Student: The target is the mannosyl-glycoprotein endo-beta-N-acetylglucosamidase-like domain-containing protein from Akkermansiaceae.

Target sequence: MRVTMTILTGLMMVLTAHSEIVTALRPAIREAAAKNGVDPVLMEAIIRYESANATSSAARRKNNLAGIMGSRGQRRYESKEACVEDLAQLLAKYRAKGRVTLVQISRAYCSSHQKWVSRVSSTMASIRNGKWGEYK

Starting minibinder sequence: SDLLDEFDKYNLDDVDLDGLDVEAFMKKLKKRAAKQAEIFMKASPEQKEAMRKKVADGQKKWEKEDPMIATVYDMLEEIIKPKP

Computed backbone of the complex, before any changes:
């Protein structure tokens, strides 16, 4: 069991460090959200889910925190902040088309709608409850 | 009955996801991955190769379907891949 404890400890340390990357992006999330009239808590929850708290390959290699698709897979961004801005603009386009609830957004966003709604909803609640610090 | 069967008990595809936020879900997946890594370390070279194939198959299966599961498969692959 010593090997399991060591491996688990290493995995948990990586998860915590990368979760702080998303928290550090809150100023950019808040600014993009305000500019586009979208909920910054919704944006953070999508980012945390779609990037596995910034640990996913797309987050690390393409700066894609949001699972936004391009012509050849997930889009590449020059910075994580550029991805945050693109997500805010995407959600604003959805709102303009009447997609404002999590269910409505999920229909445009991904094929696994129920899973997406469940994860994003639960993550939004955790953000509001201060799990990753107070959202200000 | 063998280590391959024990490894399969902790596969990442069957984790109950209902009501969990991103961190709780990742913790649950990572606990199972840590158990698979522990079993891998005890395995013979032939069993290790079979386990690597199962992990590679999981990476392909989930890369477009679920970012949380795909990410944990990538972490597990990094732990078990052959070292130079």
């Amino acid at each position: 069991m010593r090997v399991t404890m060591t491996i688990l400890t290493g995995l948990m340390m990586v998860l915590t460090a990368h979760s702080e990357i998303v928290t550090a992006l809150r100023p950019a999330i808040r600014e993009a959200a305000a500019k586009n009239g979208v909920d910054p808590v919704l944006m953070e929850a999508i980012i945390r889910y779609e990037s596995a708290n910034a640990t996913s390959s797309a987050a690390r290699r393409k700066n894609n925190l949001a699972g936004i698709m391009g012509s050849r897979g997930q889009r590449r961004y020059e910075s994580k902040e550029a991805c945050v801005e693109d997500l805010a603009q995407l959600l604003a386009k959805y709102r303009a088309k009447g997609r404002v609830t999590l269910v409505q957004i999920s229909r445009a966003y991904c094929s696994s709608h129920q899973k997406w709604v469940s994860r994003v909803s639960s993550t939004m609640a955790s953000i509001r409850n201060g799990k990753w610090g107070e959202y200000k | 009955s063998d280590l391959l069967d024990e490894f399969d008990k902790y596969n990442l595809d069957d984790v109950d996801l209902d009501g969990l936020d991103v961190e709780a879900f990742m913790k649950k997946l990572k606990k199972r991955a840590a158990k698979q890594a522990e079993i891998f370390m005890k395995a013979s070279p032939e069993q290790k190769e079979a386990m690597r194939k199962k992990v590679a198959d999981g990476q392909k299966k989930w890369e477009k379907e679920d970012p949380m599961i795909a990410t944990v498969y990538d972490m597990l692959e990094e732990i078990i891949k052959p070292k130079p």

Tutor: All structures and binding effects discussed here are predicted by computation, not measured in a laboratory.

Student: The first binder mutant is p.Leu20Phe/p.Asp66Val. Both positions lie in loops: Leu20 grazes the target's Arg119 and Ser122, and Asp66 forms a salt bridge with its Lys115. What happens?

Tutor: It is predicted to bind far worse, with no reliable placement on the target. Valine cannot form that salt bridge, though the bulkier phenylalanine may also contribute.

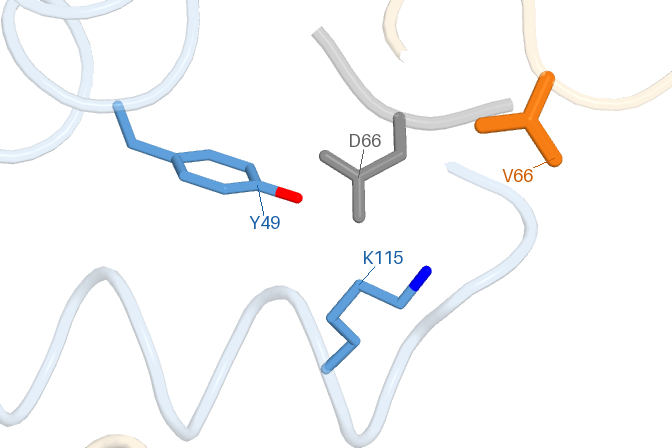
The p.Asp66Val substitution overlaid on the earlier pose near target Tyr49 and Lys115, with old side chains gray, new ones orange and target residues blue in all close-ups. These views use one predicted model apiece and draw its polar contacts as dashes; some don't hold up in repeat predictions, and the text doesn't count them.

Student: What about p.Lys27Arg/p.Ala37Glu, in helix 2? Lys27 rests against target Met12, and Ala37 against target Ile7.

Tutor: The calculation disfavors it. The binder sits differently, and neither new residue keeps a stable contact. A charged glutamate may suit the hydrophobic Ile7 poorly, but this mutant cannot separate the substitutions.

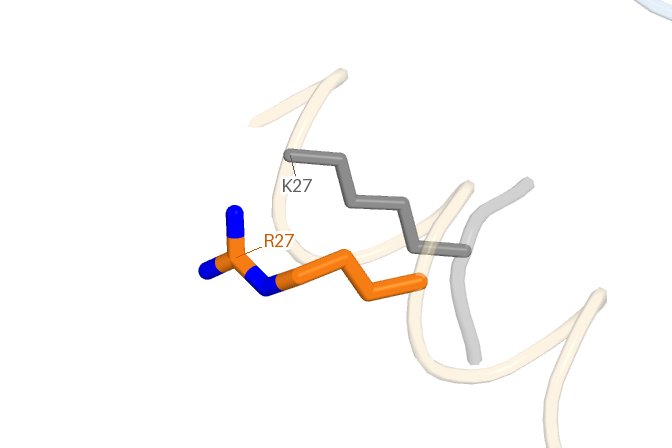
The p.Lys27Arg substitution, with the old binder overlaid on the new pose and no target residue near enough to draw.

Student: And p.Asp21Ala/p.Phe25Glu? Loop residue Asp21 touches target Ser122, hydrogen-bonds to Ser126 and pairs with Lys131. Phe25, in helix 2, leans on target Arg119.

Tutor: This is a much poorer predicted binder, without a dependable pose. Alanine can supply neither the hydrogen bond nor the salt bridge, a plausible cost whatever the glutamate adds.

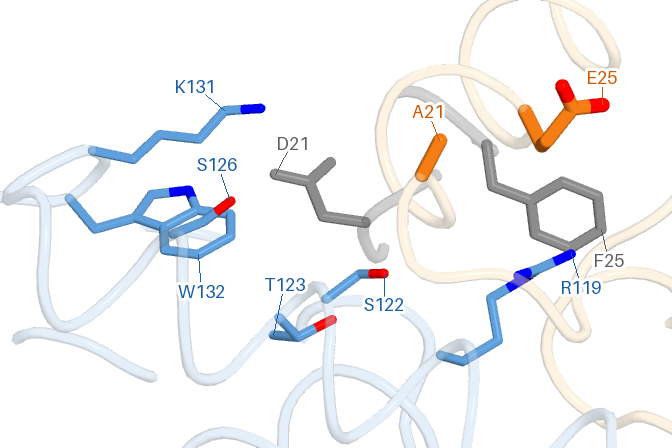
The p.Asp21Ala/p.Phe25Glu substitutions overlaid on the earlier pose, with target Arg119, Ser122, Ser126 and Lys131.

Student: In helix 4, Pro67 lies against target Tyr49 and Glu50. How does p.Pro67Trp fare?

Tutor: It is strongly disfavored, and no convincing complex emerges. Tryptophan may be too large for this spot, and it also gives up proline's backbone rigidity.

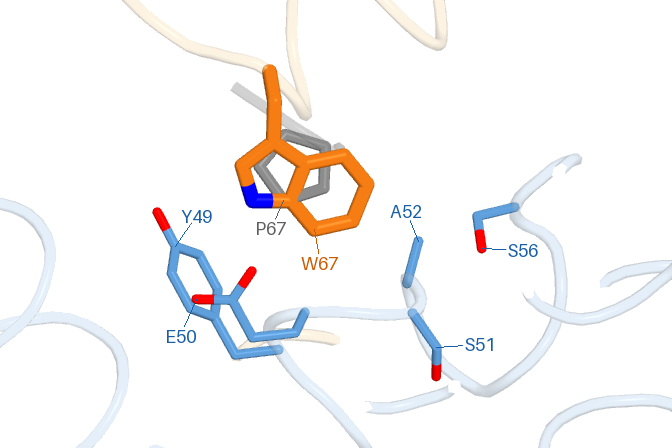
The p.Pro67Trp substitution near target Tyr49, Glu50 and Ala52.

Student: Glu38, in helix 2, touches target Thr4 and hydrogen-bonds to it. What does p.Glu38Asn do?

Tutor: Predicted binding is far worse, and the binder's position becomes uncertain. Asparagine can form hydrogen bonds, but it is shorter and neutral, so reach or charge probably matters here.

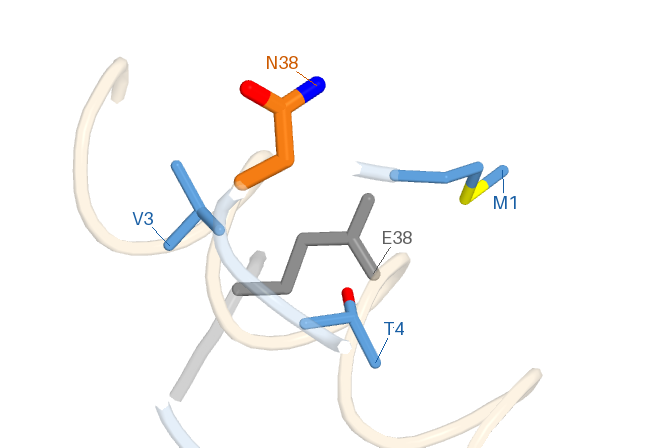
The p.Glu38Asn substitution overlaid on the earlier pose, with target Met1, Val3 and Thr4.

Student: Next is p.Phe25Gln, at the residue leaning on target Arg119.

Tutor: This mutant is predicted to bind better and becomes the current lead. Gln25 still touches Arg119. The binder's Gly19 gains a backbone hydrogen bond to target Ser118, and Asp21 reaches target Thr123. Meanwhile, Glu23 loses its hydrogen bond to target Trp132, and Glu38 its packing against Thr4. A neutral polar side chain may suit the arginine's surroundings and let the neighboring loop settle.

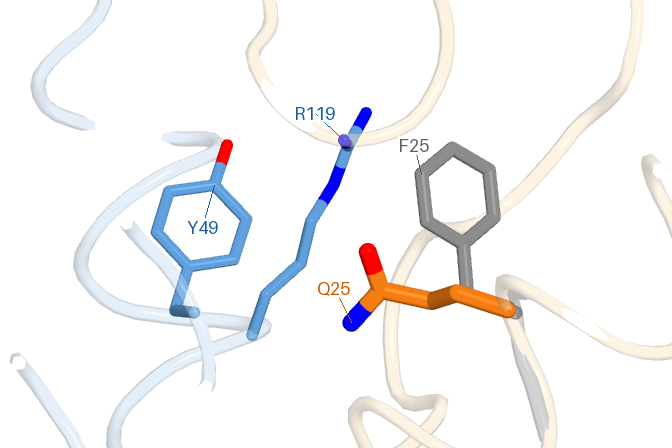
The p.Phe25Gln substitution with target Tyr49 and Arg119.

Student: Building on that, what of p.Glu23Gln/p.Thr71Tyr? Glu23, in helix 2, has a salt bridge to target Lys131, while Thr71, in helix 4, contacts target Ala52 and Thr55.

Tutor: The calculation strongly disfavors it and finds no trustworthy pose. Glutamine removes the charge facing Lys131, and tyrosine may crowd a threonine-sized space. Either could account for the loss.

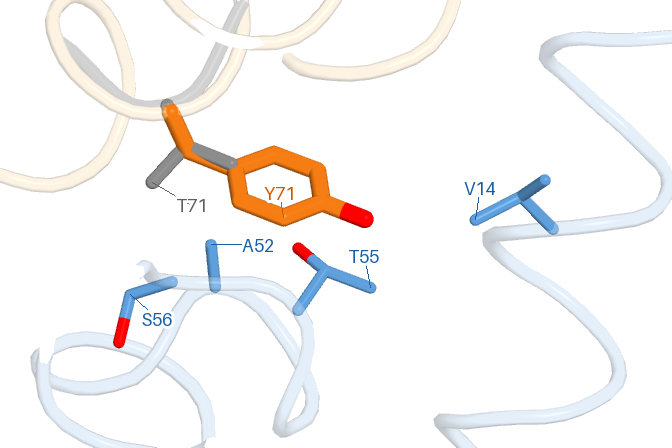
The p.Thr71Tyr substitution overlaid on the earlier pose, with target Ala52, Thr55 and Ser56.

Student: How about p.Glu23Arg/p.Gln25Asn, changing the binder's partners for target Lys131 and Arg119?

Tutor: It is a far poorer predicted binder than the current lead, with no settled placement. Arg23 would put a positive charge beside a lysine, and the shorter Asn25 might fall short of Arg119.

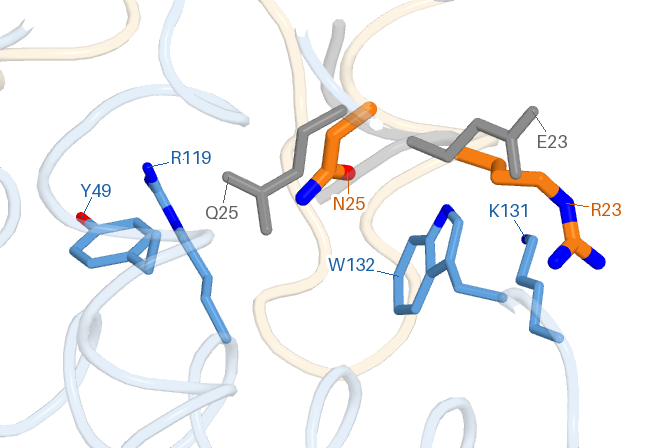
The p.Glu23Arg/p.Gln25Asn substitutions overlaid on the earlier pose, with target Tyr49, Arg119, Lys131 and Trp132.

Student: Glu38 still hydrogen-bonds to target Thr4. What happens with p.Glu38Pro?

Tutor: The mutant is predicted to bind much worse. Pro38 only brushes Thr4, and the binder's Lys30 loses its hydrogen bond to the backbone of target Leu11. New contacts do not compensate: binder Met41 and Met75 touch target Val3 and Val14, respectively, and binder Asp74 pairs with target Arg60. Like asparagine, proline lacks glutamate's reach and charge, and it may also distort the helix.

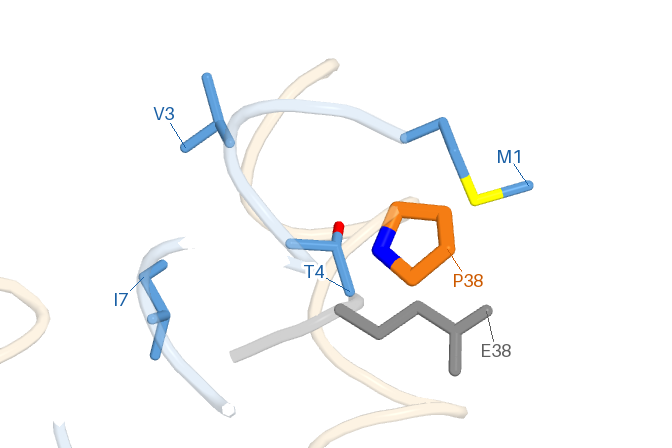
The p.Glu38Pro substitution with target Val3, Thr4 and Ile7.

Student: Consider p.Lys30Ala/p.Met68Asp. Lys30, in helix 2, lies against target Leu11 and bonds to its backbone. Met68, in helix 4, contacts target Tyr49 and Ala52.

Tutor: It is heavily disfavored, and its pose is unreliable. Alanine offers Leu11 little surface, while aspartate brings charge to a largely nonpolar contact. Both could weaken the packing.

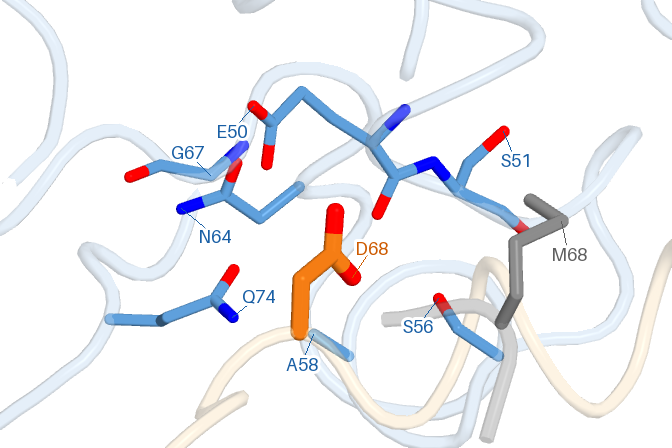
The p.Met68Asp substitution overlaid on the earlier pose, with target residues including Glu50, Ser51 and Ser56.

Student: And p.Asp21Glu/p.Glu23Arg? Both original residues pair with target Lys131, and Asp21 also contacts its Ser122, Thr123 and Ser126.

Tutor: Again the predicted binding is far worse, with no credible arrangement. Glu21 keeps the charge, but its extra length could upset the hydrogen bond to Ser126. Since Arg23 may repel Lys131, we cannot tell whether Glu21 alone would be tolerated.

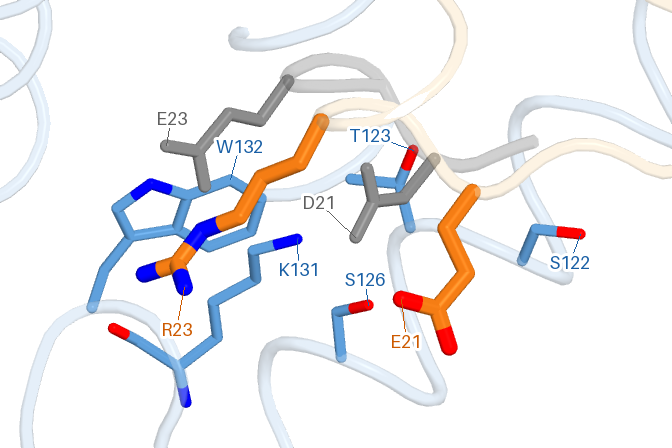
The p.Asp21Glu/p.Glu23Arg substitutions overlaid on the earlier pose, with target Ser122, Ser126, Lys131 and Trp132.

Student: Val22, in helix 2, nestles among target Arg48, Tyr49, Asn53 and Thr123, with a backbone hydrogen bond to Thr123. What about p.Val22Gly?

Tutor: That gives a much poorer predicted binder that cannot be placed with confidence. Glycine could still make the backbone bond, so lost side-chain packing or a floppier helix is the likelier cause.

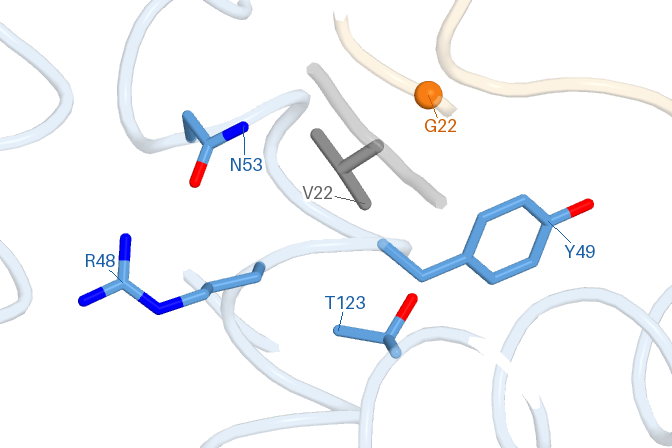
The p.Val22Gly substitution overlaid on the earlier pose, with target Arg48, Tyr49, Asn53 and Thr123.

Student: Now p.Ala37Arg/p.Asp66Asn. Ala37 touches target Ile7, and in the current lead Asp66 forms its salt bridge with target Arg119.

Tutor: The calculation goes strongly against it, leaving the binding mode unresolved. Asparagine removes a charge near the target's basic residues, and arginine, like glutamate earlier, puts a long charged group by Ile7. Their separate effects are unknown.

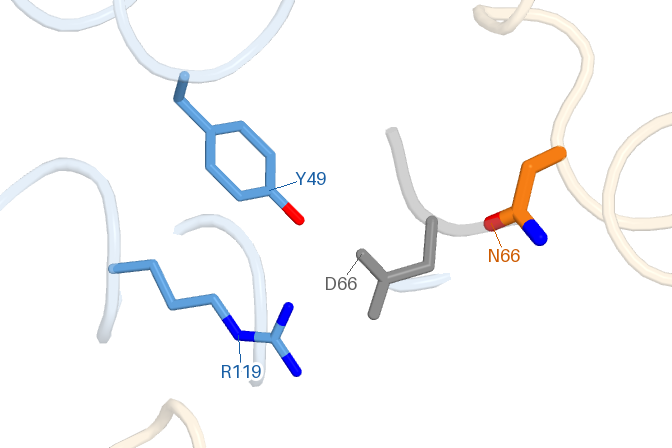
The p.Asp66Asn substitution overlaid on the earlier pose, with target Tyr49 and Arg119.

Student: What does p.Leu17Phe/p.Met68Pro do? Leu17, in a loop, rests on target Arg119, and Met68 on target Tyr49 and Ala52.

Tutor: It is favored by the calculation and takes over as the current lead. Phe17 makes a backbone hydrogen bond to Arg119, Pro68 keeps methionine's partners, and the binder's Glu23 regains its hydrogen bond to target Trp132. However, binder Gly19 loses its bonds to target Ser118 and Ser122, and Val22 leaves target Asn53. Proline may stiffen the beginning of helix 4 while staying nonpolar, unlike aspartate, but neither substitution can be credited alone.

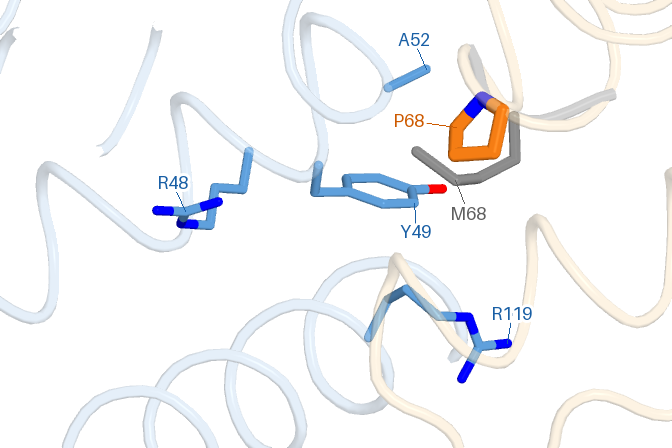
The p.Met68Pro substitution with target Arg48, Tyr49, Ala52 and Arg119.

Student: On this new background, how does p.Lys27Ser fare? Lys27 still contacts target Met12.

Tutor: Predicted binding is about the same, so the current lead stays. Ser27 hardly reaches Met12. Binder Ala34 picks up target Ile7, while Lys30 and Pro68 lose target Leu15 and Ala52, respectively. The lysine apparently contributes little.

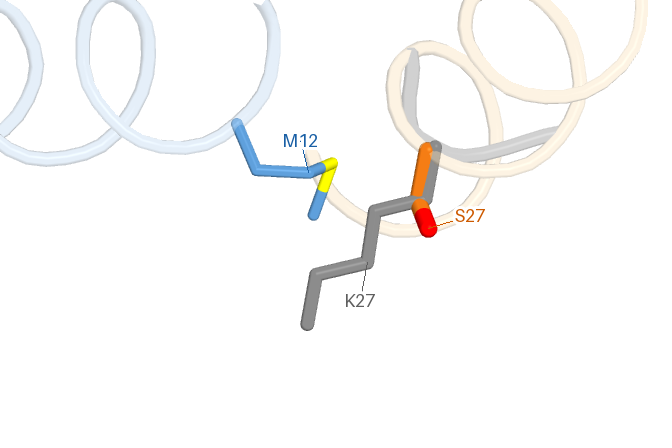
The p.Lys27Ser substitution with target Met12.

Student: And p.Glu23Leu/p.Lys27Arg? Glu23 bonds to target Lys131 and Trp132, and Lys27 lies against target Met12.

Tutor: This one is predicted to bind far worse, with no clear pose. Leucine can make neither of glutamate's polar bonds. Every mutant replacing Glu23 so far is strongly disfavored, which suggests its charge matters, although each carries another substitution.

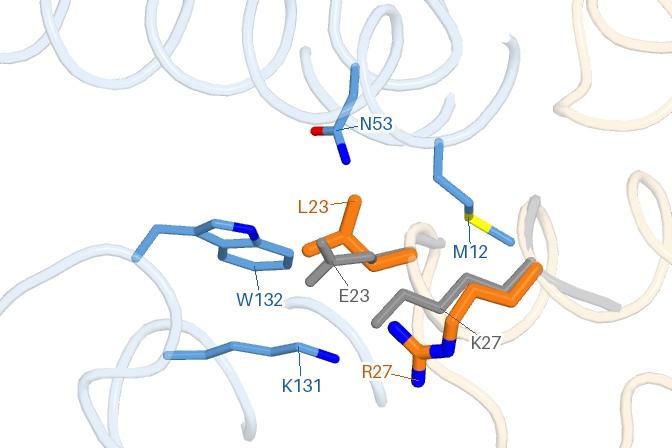
The p.Glu23Leu/p.Lys27Arg substitutions overlaid on the earlier pose, with target Met12, Lys131 and Trp132.

Student: What about p.Lys27Arg/p.Lys31Leu? Lys27 touches target Met12, and Lys31, also in helix 2, skims target Leu8.

Tutor: The calculation sees little difference, and the current lead is kept. Arg27 contacts target Met12 and Leu15, binder Lys30 loses Leu15, and Leu31 still only skims Leu8. Arg27 seems tolerable, so the earlier losses involving it more likely come from Glu37 and Leu23.

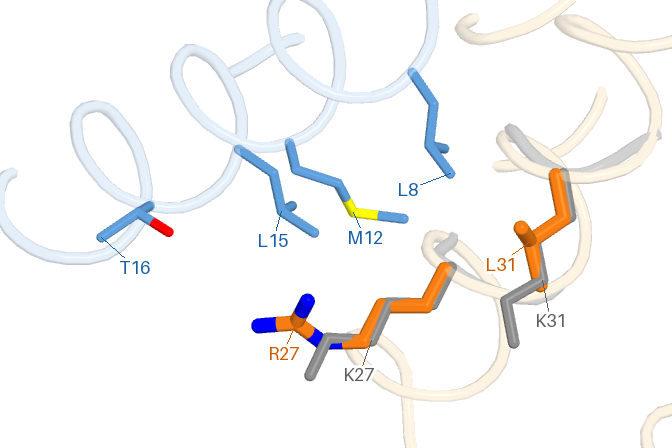
The p.Lys27Arg/p.Lys31Leu substitutions with target Leu8, Met12 and Leu15.

Student: Then p.Lys27Tyr/p.Lys30Met? Lys27 meets target Met12, while Lys30 touches target Leu11 and Leu15 and hydrogen-bonds to the Leu11 backbone.

Tutor: It is a far better predicted binder and becomes the current lead. Tyr27 covers Leu8 and Met12 of the target, and Met30 fits against Leu11, Met12 and Leu15. Binder Ala34 also gains target Thr4 and Ile7. The Leu11 backbone bond is gone, as are the Glu23 hydrogen bond to target Trp132 and the Pro68 contact with target Ala52. Large uncharged side chains probably cover this hydrophobic helix better than lysines do, though their individual contributions are unresolved.

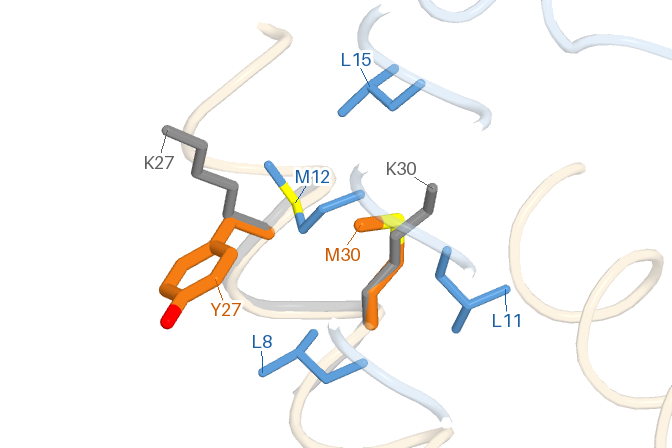
The p.Lys27Tyr/p.Lys30Met substitutions with target Leu8, Leu11, Met12 and Leu15.

Student: Which design is best overall?

Tutor: That one, carrying p.Leu17Phe/p.Phe25Gln/p.Lys27Tyr/p.Lys30Met/p.Met68Pro. It is predicted to bind far better than the starting design, with a confidently modelled interface.

Its sequence is: SDLLDEFDKYNLDDVDFDGLDVEAQMYKLMKRAAKQAEIFMKASPEQKEAMRKKVADGQKKWEKEDPPIATVYDMLEEIIKPKP

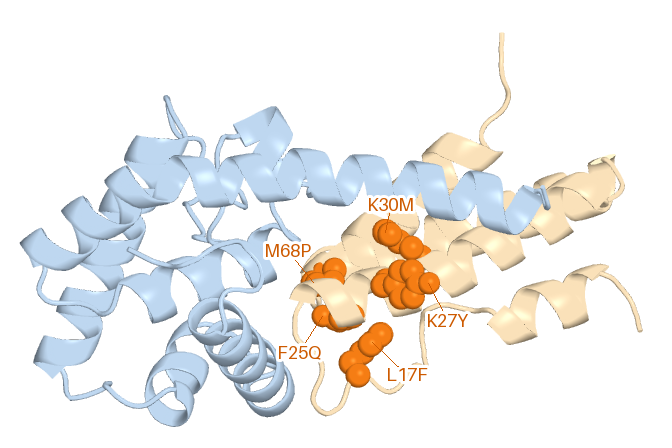
The final complex, with the target pale blue, the binder pale orange and side chains that differ from the start as orange spheres.

Student: So what does this target want from a binder?

Tutor: The predictions favor hydrophobic coverage of the target helix bearing Ile7, Leu8, Leu11, Met12 and Leu15. The binder supplies it through Met26, Tyr27, Met30, Ala34 and Met75, with a small Ala37 nearby. The long, acidic Glu38 hydrogen-bonds to target Thr4 at one end.

They also favor acidic residues at binder positions 21 and 23, facing target Lys131, and Val22 tucked against target Arg48, Tyr49 and Trp132. Near target Arg119, the preferred combination has Phe17 and a neutral, polar Gln25, although Gln25 makes no steady contact in the final model. Around target Tyr49 to Ser56, the binder's compact Pro67, Pro68 and Thr71 are favored, alongside Asp66, which ends up hydrogen-bonded to Tyr49.

The clearest things to avoid, each disfavored on its own, are glycine at binder position 22, tryptophan at 67, and asparagine or proline at 38. Paired substitutions argue more tentatively against losing the negative charge at 21, 23 or 66, adding charge at 37 or 68, shrinking 30 to alanine, or placing a bulky ring at 71.